# A nanobody against a bacterial DUF1579 protein

Our target was a bacterial protein containing a DUF1579 domain. The site was a stretch of strands and loops that mixed hydrophobic and charged side chains.

Target sequence: MRLLLSTAPGEDRKDAMQLYGQLAGKWQTTITYYPINGPERTAIGEWEFGYALEGRAVIDVWQIPTRATALDTGISVECGLCVRVYDPVLDLWKFTFHGPLYRTTINMLAYPIGNEIVQERLEGRDIVRWIFSDITWNDFNWRAIRSKDGGRSWRTEQVLQAKRSEN

Starting nanobody: QVQLQESGGGLVQPGGSLRLSCAASGSTFVGIEMGWYRQAPGKQRELVAAIDFLGDTDYADSVKGRFTISRDNAKNTVYLQMNSLKPEDTAVYYCTAFFAFFDDDYWGQGTQVTVSS

Here is the predicted structure of the unmutated complex.
Amino acid sequence: MRLLLSTAPGEDRKDAMQLYGQLAGKWQTTITYYPINGPERTAIGEWEFGYALEGRAVIDVWQIPTRATALDTGISVECGLCVRVYDPVLDLWKFTFHGPLYRTTINMLAYPIGNEIVQERLEGRDIVRWIFSDITWNDFNWRAIRSKDGGRSWRTEQVLQAKRSEN
Amino acid sequence: QVQLQESGGGLVQPGGSLRLSCAASGSTFVGIEMGWYRQAPGKQRELVAAIDFLGDTDYADSVKGRFTISRDNAKNTVYLQMNSLKPEDTAVYYCTAFFAFFDDDYWGQGTQVTVSS
């Protein structure tokens, strides 16, 4: 067994790990961007979720384009690494994204609302949410939304549709 | 901060050619899409041509066969080769780029193209 990566949720976090553990595996993604003043754009990428820290963390890597296309073309448009760790005292998840191409670090708190996984942060006076929804074994949706009025109304910045891949 | 800088505009006679260039500076990111819009006096801004990072292109019907868009991803630069220019091509041409992780398109300051005798 490797210290870096594990294949299953840890026993001391078994119930909590089900939240993100349902996403474990590889996914082909179609993301649609909704610029404030421009046309929408769509791109195809890849997202992979796994376990670390003896099954106490969920990690993921995300990129555009897919790995196969990036190898073929030599092009990378976006990539990121996320770490998600459950806090049993606060009964919530702590989420960190690192984006090396744009040199960004983003921290969010995450929790379930119904069947959705809500990941939330404050950005100045804005509320930002990255939400997993409609999760099945083979598919999920995801959206990035922003509120400028304290949660009274929300603008959709991006949506993503994921399909589980066999590779 | 990303900035877009157009070049290559000017005055040309009908039937002539110009090549516009636009470089994105202040970033090593590859844009998801780069392109050109134009705006003639008293008219709405319109798409001329766009090209994504995989090289797929889109053109306005009015320029098909006469204009060719291309990009150099290593230089983060987009080009517009304009051939068989007509007086109705007279406009300010704006470079645009859309990058992942940003919430809107970047726009250049524009370069004037004038086609007249």

Nothing here was measured; the structures and binding effects were all computational predictions. Numbering ran sequentially along each chain, without an antibody scheme. Every replacement was in the nanobody, and each variant was compared with the working design, the best up to that point.

## The surface around target Arg41

We began with p.Asp105Arg in CDR3, where the aspartate formed a salt bridge with target Arg41. In the model, this appeared to impair binding severely. No reliable pose emerged, plausibly because an attraction had become a repulsion between two arginines.

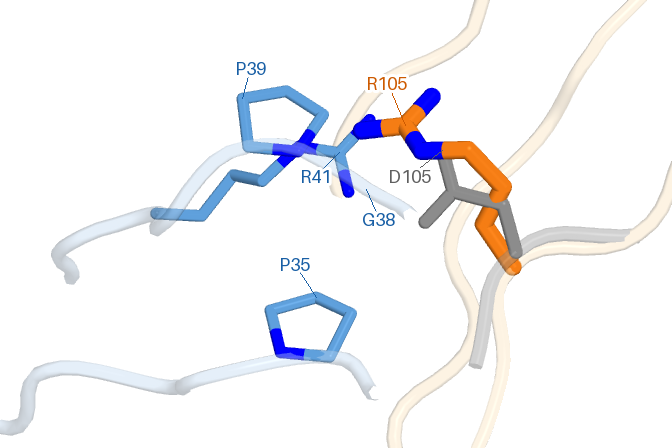
The p.Asp105Arg variant is laid onto the earlier pose near target Pro39 and Arg41, with the old side chain gray, the new one orange and target residues blue. In every panel, a dashed line is a polar contact in that particular model; only those that persist from model to model count as bonds in the text.

Next came p.Leu54Met with p.Phe98Leu. Leu54 in CDR2 grazed target Thr69, while Phe98 in CDR3 lay against target Tyr33, Pro35 and Arg41. Predicted recognition was far poorer than in the working design, and the pose was uncertain. Losing the well-surrounded ring seemed the likelier cause, though neither replacement was tried alone.

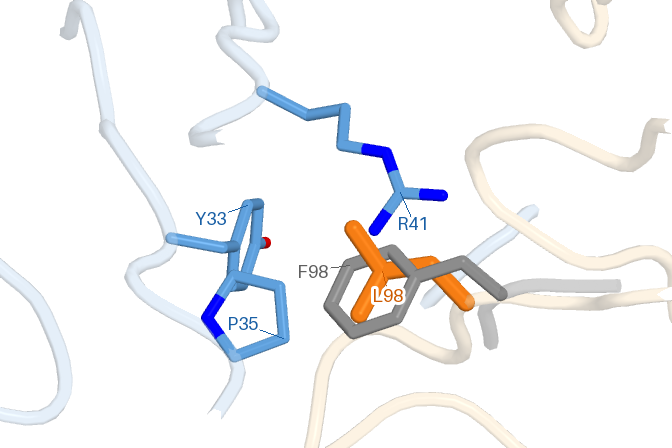
The p.Phe98Leu replacement is shown with target Tyr33, Pro35 and Arg41.

In CDR1, p.Ile32Phe enlarged a side chain that rested on target Tyr33 and Val77. From what the model said, this likely diminished binding greatly. The nanobody could not be placed with confidence; perhaps the ring lacked room in these surroundings.

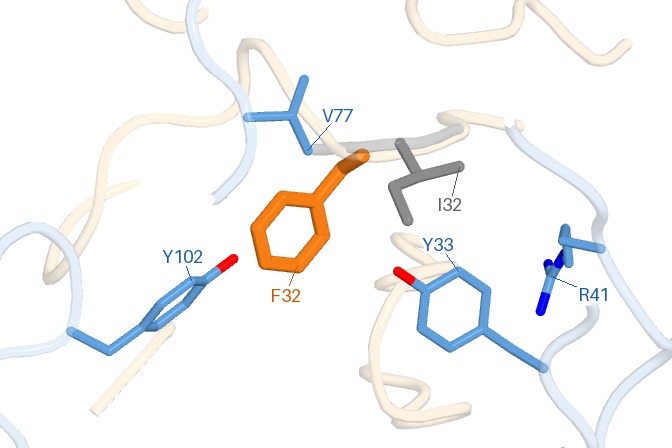
The p.Ile32Phe variant is laid onto the earlier pose beside target Tyr33, Arg41 and Val77.

We then had p.Phe53Val, p.Phe98Tyr and p.Asp104Arg together. Phe53 in CDR2 covered target Ile64, Pro65 and Val77, Phe98 met target Tyr33, Pro35 and Arg41, and Asp104 in CDR3 touched target Ile36 and hydrogen-bonded to Asn37. The modeled combination appeared to impair binding severely and gave no dependable pose. Hydrophobic cover and hydrogen bonds may both have suffered.

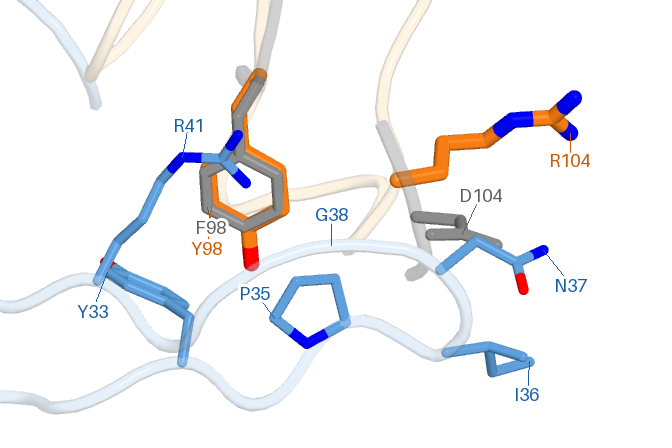
The p.Phe98Tyr and p.Asp104Arg replacements appear with target Tyr33, Pro35, Asn37 and Arg41.

The following variant paired p.Glu33Lys with p.Asp103Tyr. Glu33 in CDR1 also made a salt bridge to target Arg41, and Asp103 in CDR3 shared a backbone hydrogen bond with target Ile36. Predicted recognition was much poorer, with no settled pose. A lysine facing Arg41 was a natural suspect, although the tyrosine could have contributed. The starting nanobody remained the working design.

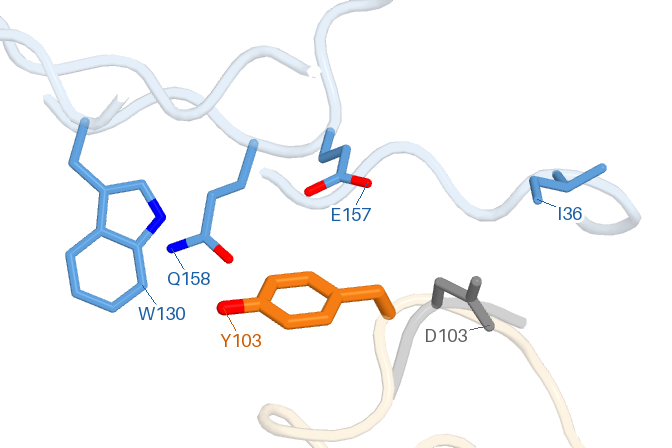
The p.Asp103Tyr replacement is drawn with target Ile36, Trp130 and Gln158.

## CDR3 and CDR1 beside target Tyr102

The replacement p.Phe101Arg put a charge in CDR3 where a ring had touched target Phe97, Tyr102, Thr104 and Ile106. According to the model, it likely enhanced binding, and it was carried forward. Arginine gave up Thr104 and Ile106 but kept the two aromatic neighbors and formed a salt bridge with target Glu78. Binder Phe99 also came against Tyr102. A long side chain with a charged tip probably suited a spot that was both aromatic and acidic.

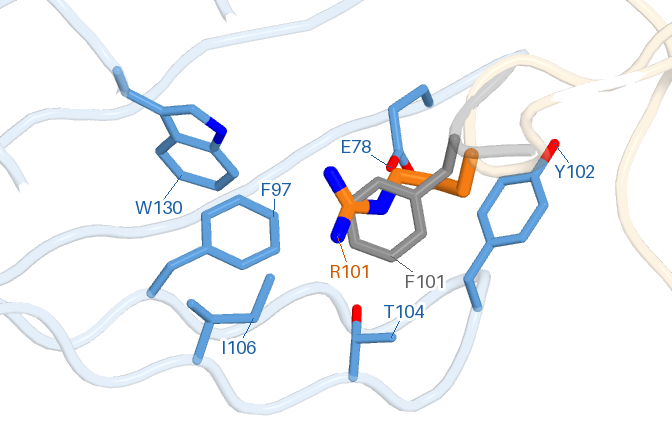
The p.Phe101Arg replacement is shown among target Glu78, Phe97, Tyr102 and Ile106.

On that background, p.Ile32Phe was combined with p.Asp58Lys. Ile32 now touched target Arg41 as well as Tyr33 and Val77, while Asp58 in CDR2 had no lasting contact. The modeled pair appeared to impair binding badly. Without a trustworthy pose, crowding by the ring remained only a guess.

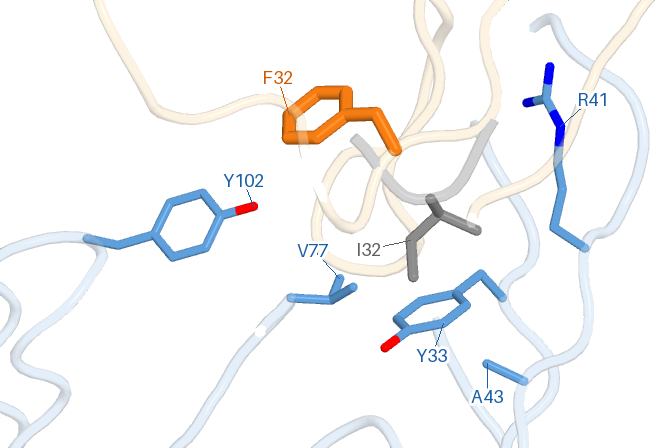
Laid onto the earlier pose, p.Ile32Phe appears with target Tyr33, Arg41, Ala43 and Val77.

Another variant joined p.Ile32Phe to p.Val30Ile. Both original CDR1 residues leaned on target Val77, with Ile32 also meeting Tyr33 and Arg41. Predicted recognition was far poorer than in the working design. The pose was again unresolved, and two enlargements in one loop may have been too much.

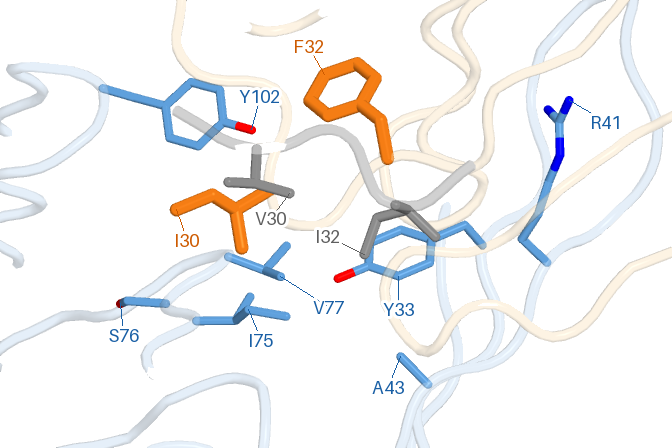
The p.Val30Ile and p.Ile32Phe replacements are laid onto the earlier pose near target Tyr33, Ser76 and Val77.

Then p.Ile32Phe came with p.Phe29Ala and p.Phe102Ala. Ile32 had the same neighbors as before, Phe29 in CDR1 lay on target Leu101 and Tyr102, and binder Phe102 in CDR3 also touched that tyrosine. From what the model said, the trio likely enhanced binding, and all three entered the working design.

Phe32 kept the isoleucine's contacts and added target Ala43. Ala29 retained both its neighbors, while Ala102 made no steady contact. Binder Thr28 and Asp104 gained hydrogen bonds to the backbones of target Leu101 and Gly38, respectively. Binder Phe53 traded target Ile64 for Ile75, and binder Ala100 left target Glu78. Removing two rings may have let the loops settle around the new one, but no single replacement could be credited.

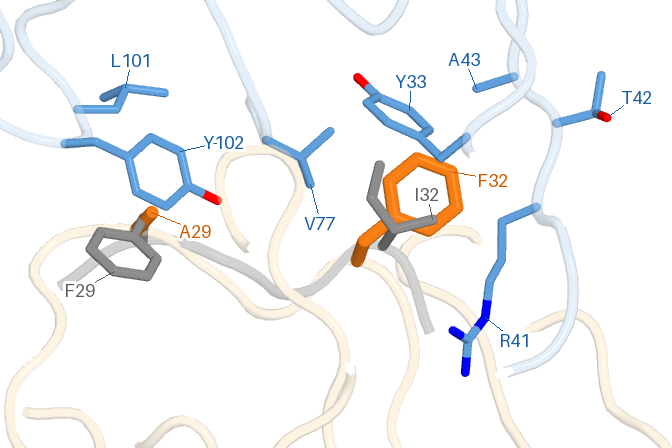
The p.Phe29Ala and p.Ile32Phe replacements are shown with target Tyr33, Ala43, Val77, Leu101 and Tyr102.

## CDR2 and the polar contacts

In CDR2, p.Asp56Ser changed a residue with no persistent target contact. In the model, it appeared to leave binding essentially unaffected, and it was not kept. Serine stayed clear of the target too, which probably explained the indifference.

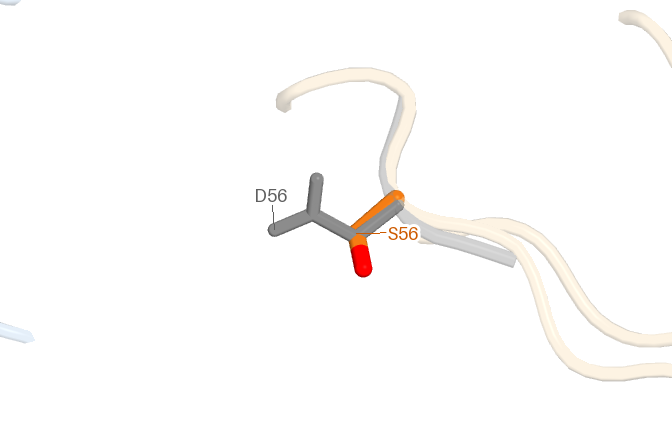
The p.Asp56Ser replacement is shown with no target residue close enough to draw.

Next were p.Glu33Arg, p.Phe53Leu and p.Asp104Tyr. Glu33 paired with target Arg41, Phe53 covered target Pro65, Ile75 and Val77, and Asp104 hydrogen-bonded to target Asn37 and Gly38. Predicted recognition was far poorer, and no convincing pose was found. Charge repulsion, a smaller hydrophobic surface and lost hydrogen bonds were all possible causes.

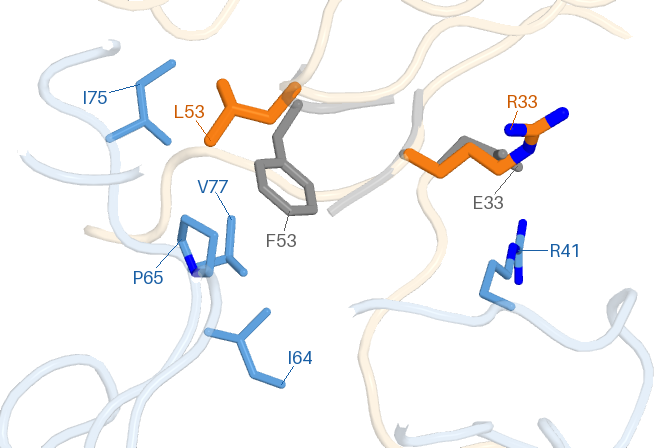
The p.Glu33Arg and p.Phe53Leu replacements are laid onto the earlier pose with target Arg41, Pro65, Ile75 and Val77.

On its own, p.Glu33Trp exchanged the acidic partner of target Arg41 for a large aromatic residue. The model said this likely diminished binding. Tryptophan lay against Arg41 without a salt bridge, and binder Asp104 swapped its bond to the target Gly38 backbone for one to Ile36. Packing apparently could not substitute for charge pairing.

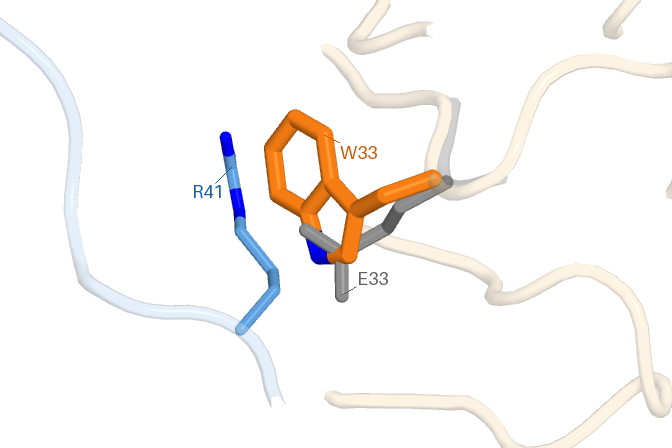
The p.Glu33Trp replacement is drawn beside target Arg41.

A subtler replacement, p.Asp104Asn, neutralized the residue that touched target Ile36 and bonded to Asn37 and Gly38. As modeled, it appeared to impair binding. Asparagine kept the packing and the bond to the Asn37 backbone, but lost those to the Asn37 side chain and Gly38 backbone. This loop probably favored a carboxylate, whose oxygens can both accept hydrogen bonds.

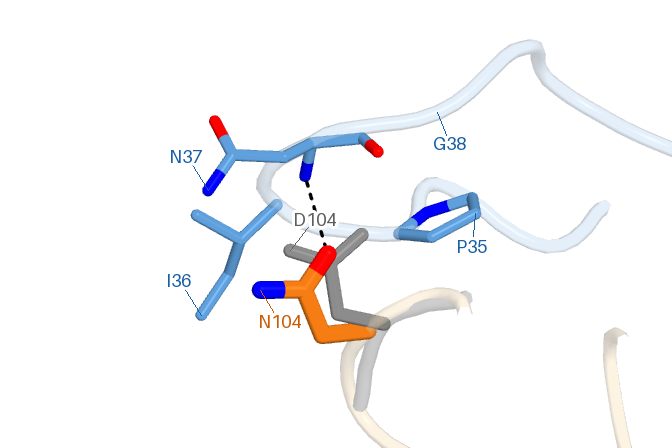
The p.Asp104Asn replacement is shown with target Pro35, Ile36, Asn37 and Gly38.

With p.Glu33Tyr, we returned to the glutamate paired with target Arg41. Predicted recognition was far poorer than in the working design. Like tryptophan, tyrosine rested on Arg41 without the salt bridge, and new binder contacts with target Ile64 and Glu78 did not compensate. The contacts did not explain why tyrosine fared worse than tryptophan.

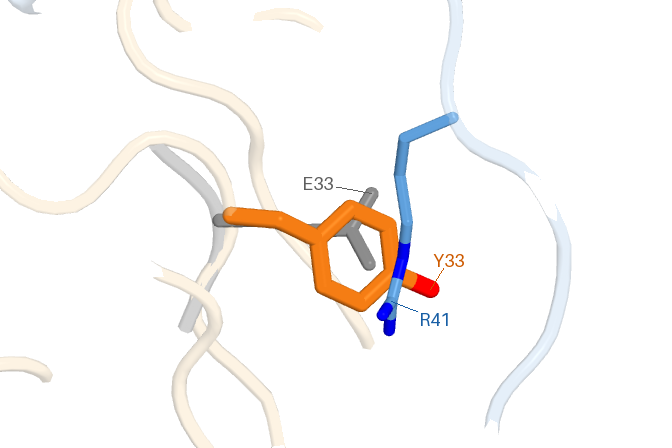
The p.Glu33Tyr replacement is drawn beside target Arg41.

We then had p.Ala29Tyr, p.Asp103Ile and p.Asp104Trp. Ala29 touched target Leu101 and Tyr102, Asp103 held the backbone of target Ile36, and Asp104 bonded to target Asn37 and Gly38. From what the model said, these likely diminished binding greatly. Tyr29 kept the same neighbors, and Ile103 retained the backbone bond while reaching target Glu157. Trp104 still packed against the loop but made no hydrogen bonds, a likely cost given the asparagine result.

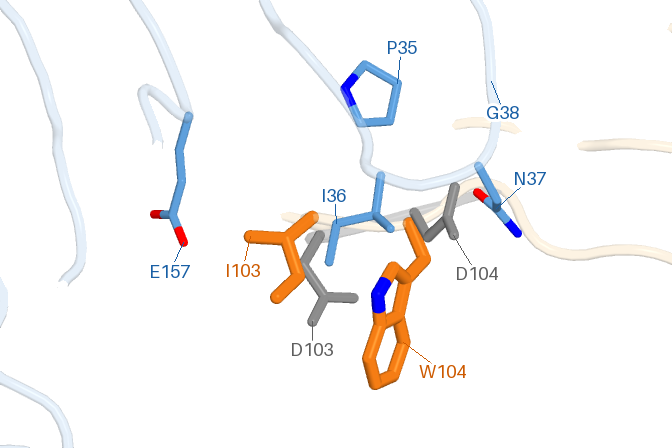
The p.Asp103Ile and p.Asp104Trp replacements appear with target Ile36, Asn37, Gly38 and Glu157.

## CDR1 over target Val77

The next variant combined p.Val30Ile with p.Asp56Ser. Val30 touched target Val77, and Asp56 had no regular partner. Predicted recognition improved over the working design, and both were carried forward. Ile30 stayed on Val77 and Ser56 remained free, while binder Phe53 regained target Ile64 and binder Leu54 settled on target Thr69. Since the serine alone had been neutral, the isoleucine probably helped, perhaps through a snugger hydrophobic fit.

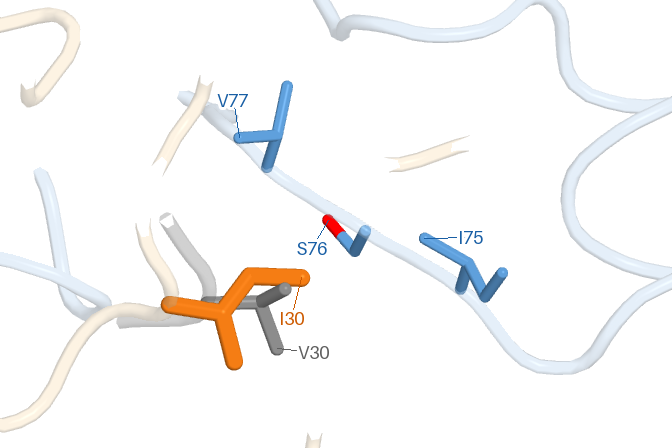
The p.Val30Ile replacement is shown with target Ile75, Ser76 and Val77.

In p.Phe32Gln, a polar side chain replaced the ring that sat among target Tyr33, Arg41, Ala43 and Val77. The modeled replacement appeared to impair binding severely. Glutamine only brushed Tyr33, Ala43 and Val77, and binder Phe53 lost a contact with Ala43. The slimmer side chain likely left this largely hydrophobic patch underfilled.

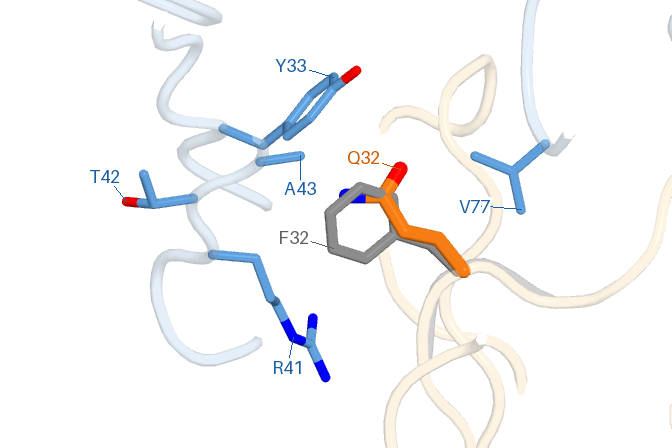
The p.Phe32Gln replacement is shown among target Tyr33, Arg41, Ala43 and Val77.

## What this target wants from a binder

The best design overall carried p.Phe29Ala, p.Val30Ile, p.Ile32Phe, p.Asp56Ser, p.Phe101Arg and p.Phe102Ala. It was predicted to bind far better than the start, with a confidently modeled interface.

Final nanobody: QVQLQESGGGLVQPGGSLRLSCAASGSTAIGFEMGWYRQAPGKQRELVAAIDFLGSTDYADSVKGRFTISRDNAKNTVYLQMNSLKPEDTAVYYCTAFFARADDDYWGQGTQVTVSS

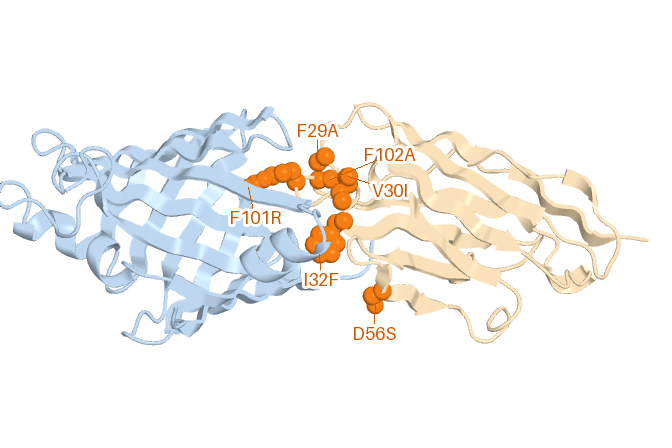
The whole final complex is shown with the target pale blue, the binder pale orange and side chains that differ from the start as orange spheres.

The predictions favored matched charges: binder Glu33 and Asp105 facing target Arg41, and binder Arg101 facing target Glu78. Along the target loop from Ile36 to Gly38, they favored aspartate at binder position 104, beside a backbone bond from position 103.

They also favored hydrophobic cover over target Tyr33 and Val77, supplied by binder Ile30, Phe32, Phe53 and Phe98, though the last two were never varied alone. Phe32 was tolerated only alongside alanines at binder positions 29 and 102, so bulk seemed to need room made for it.

The things to avoid, by these predictions, were positive charge opposite target Arg41, aromatic substitutes for binder Glu33, a slim polar residue at binder position 32, and loss of the carboxylate at binder position 104.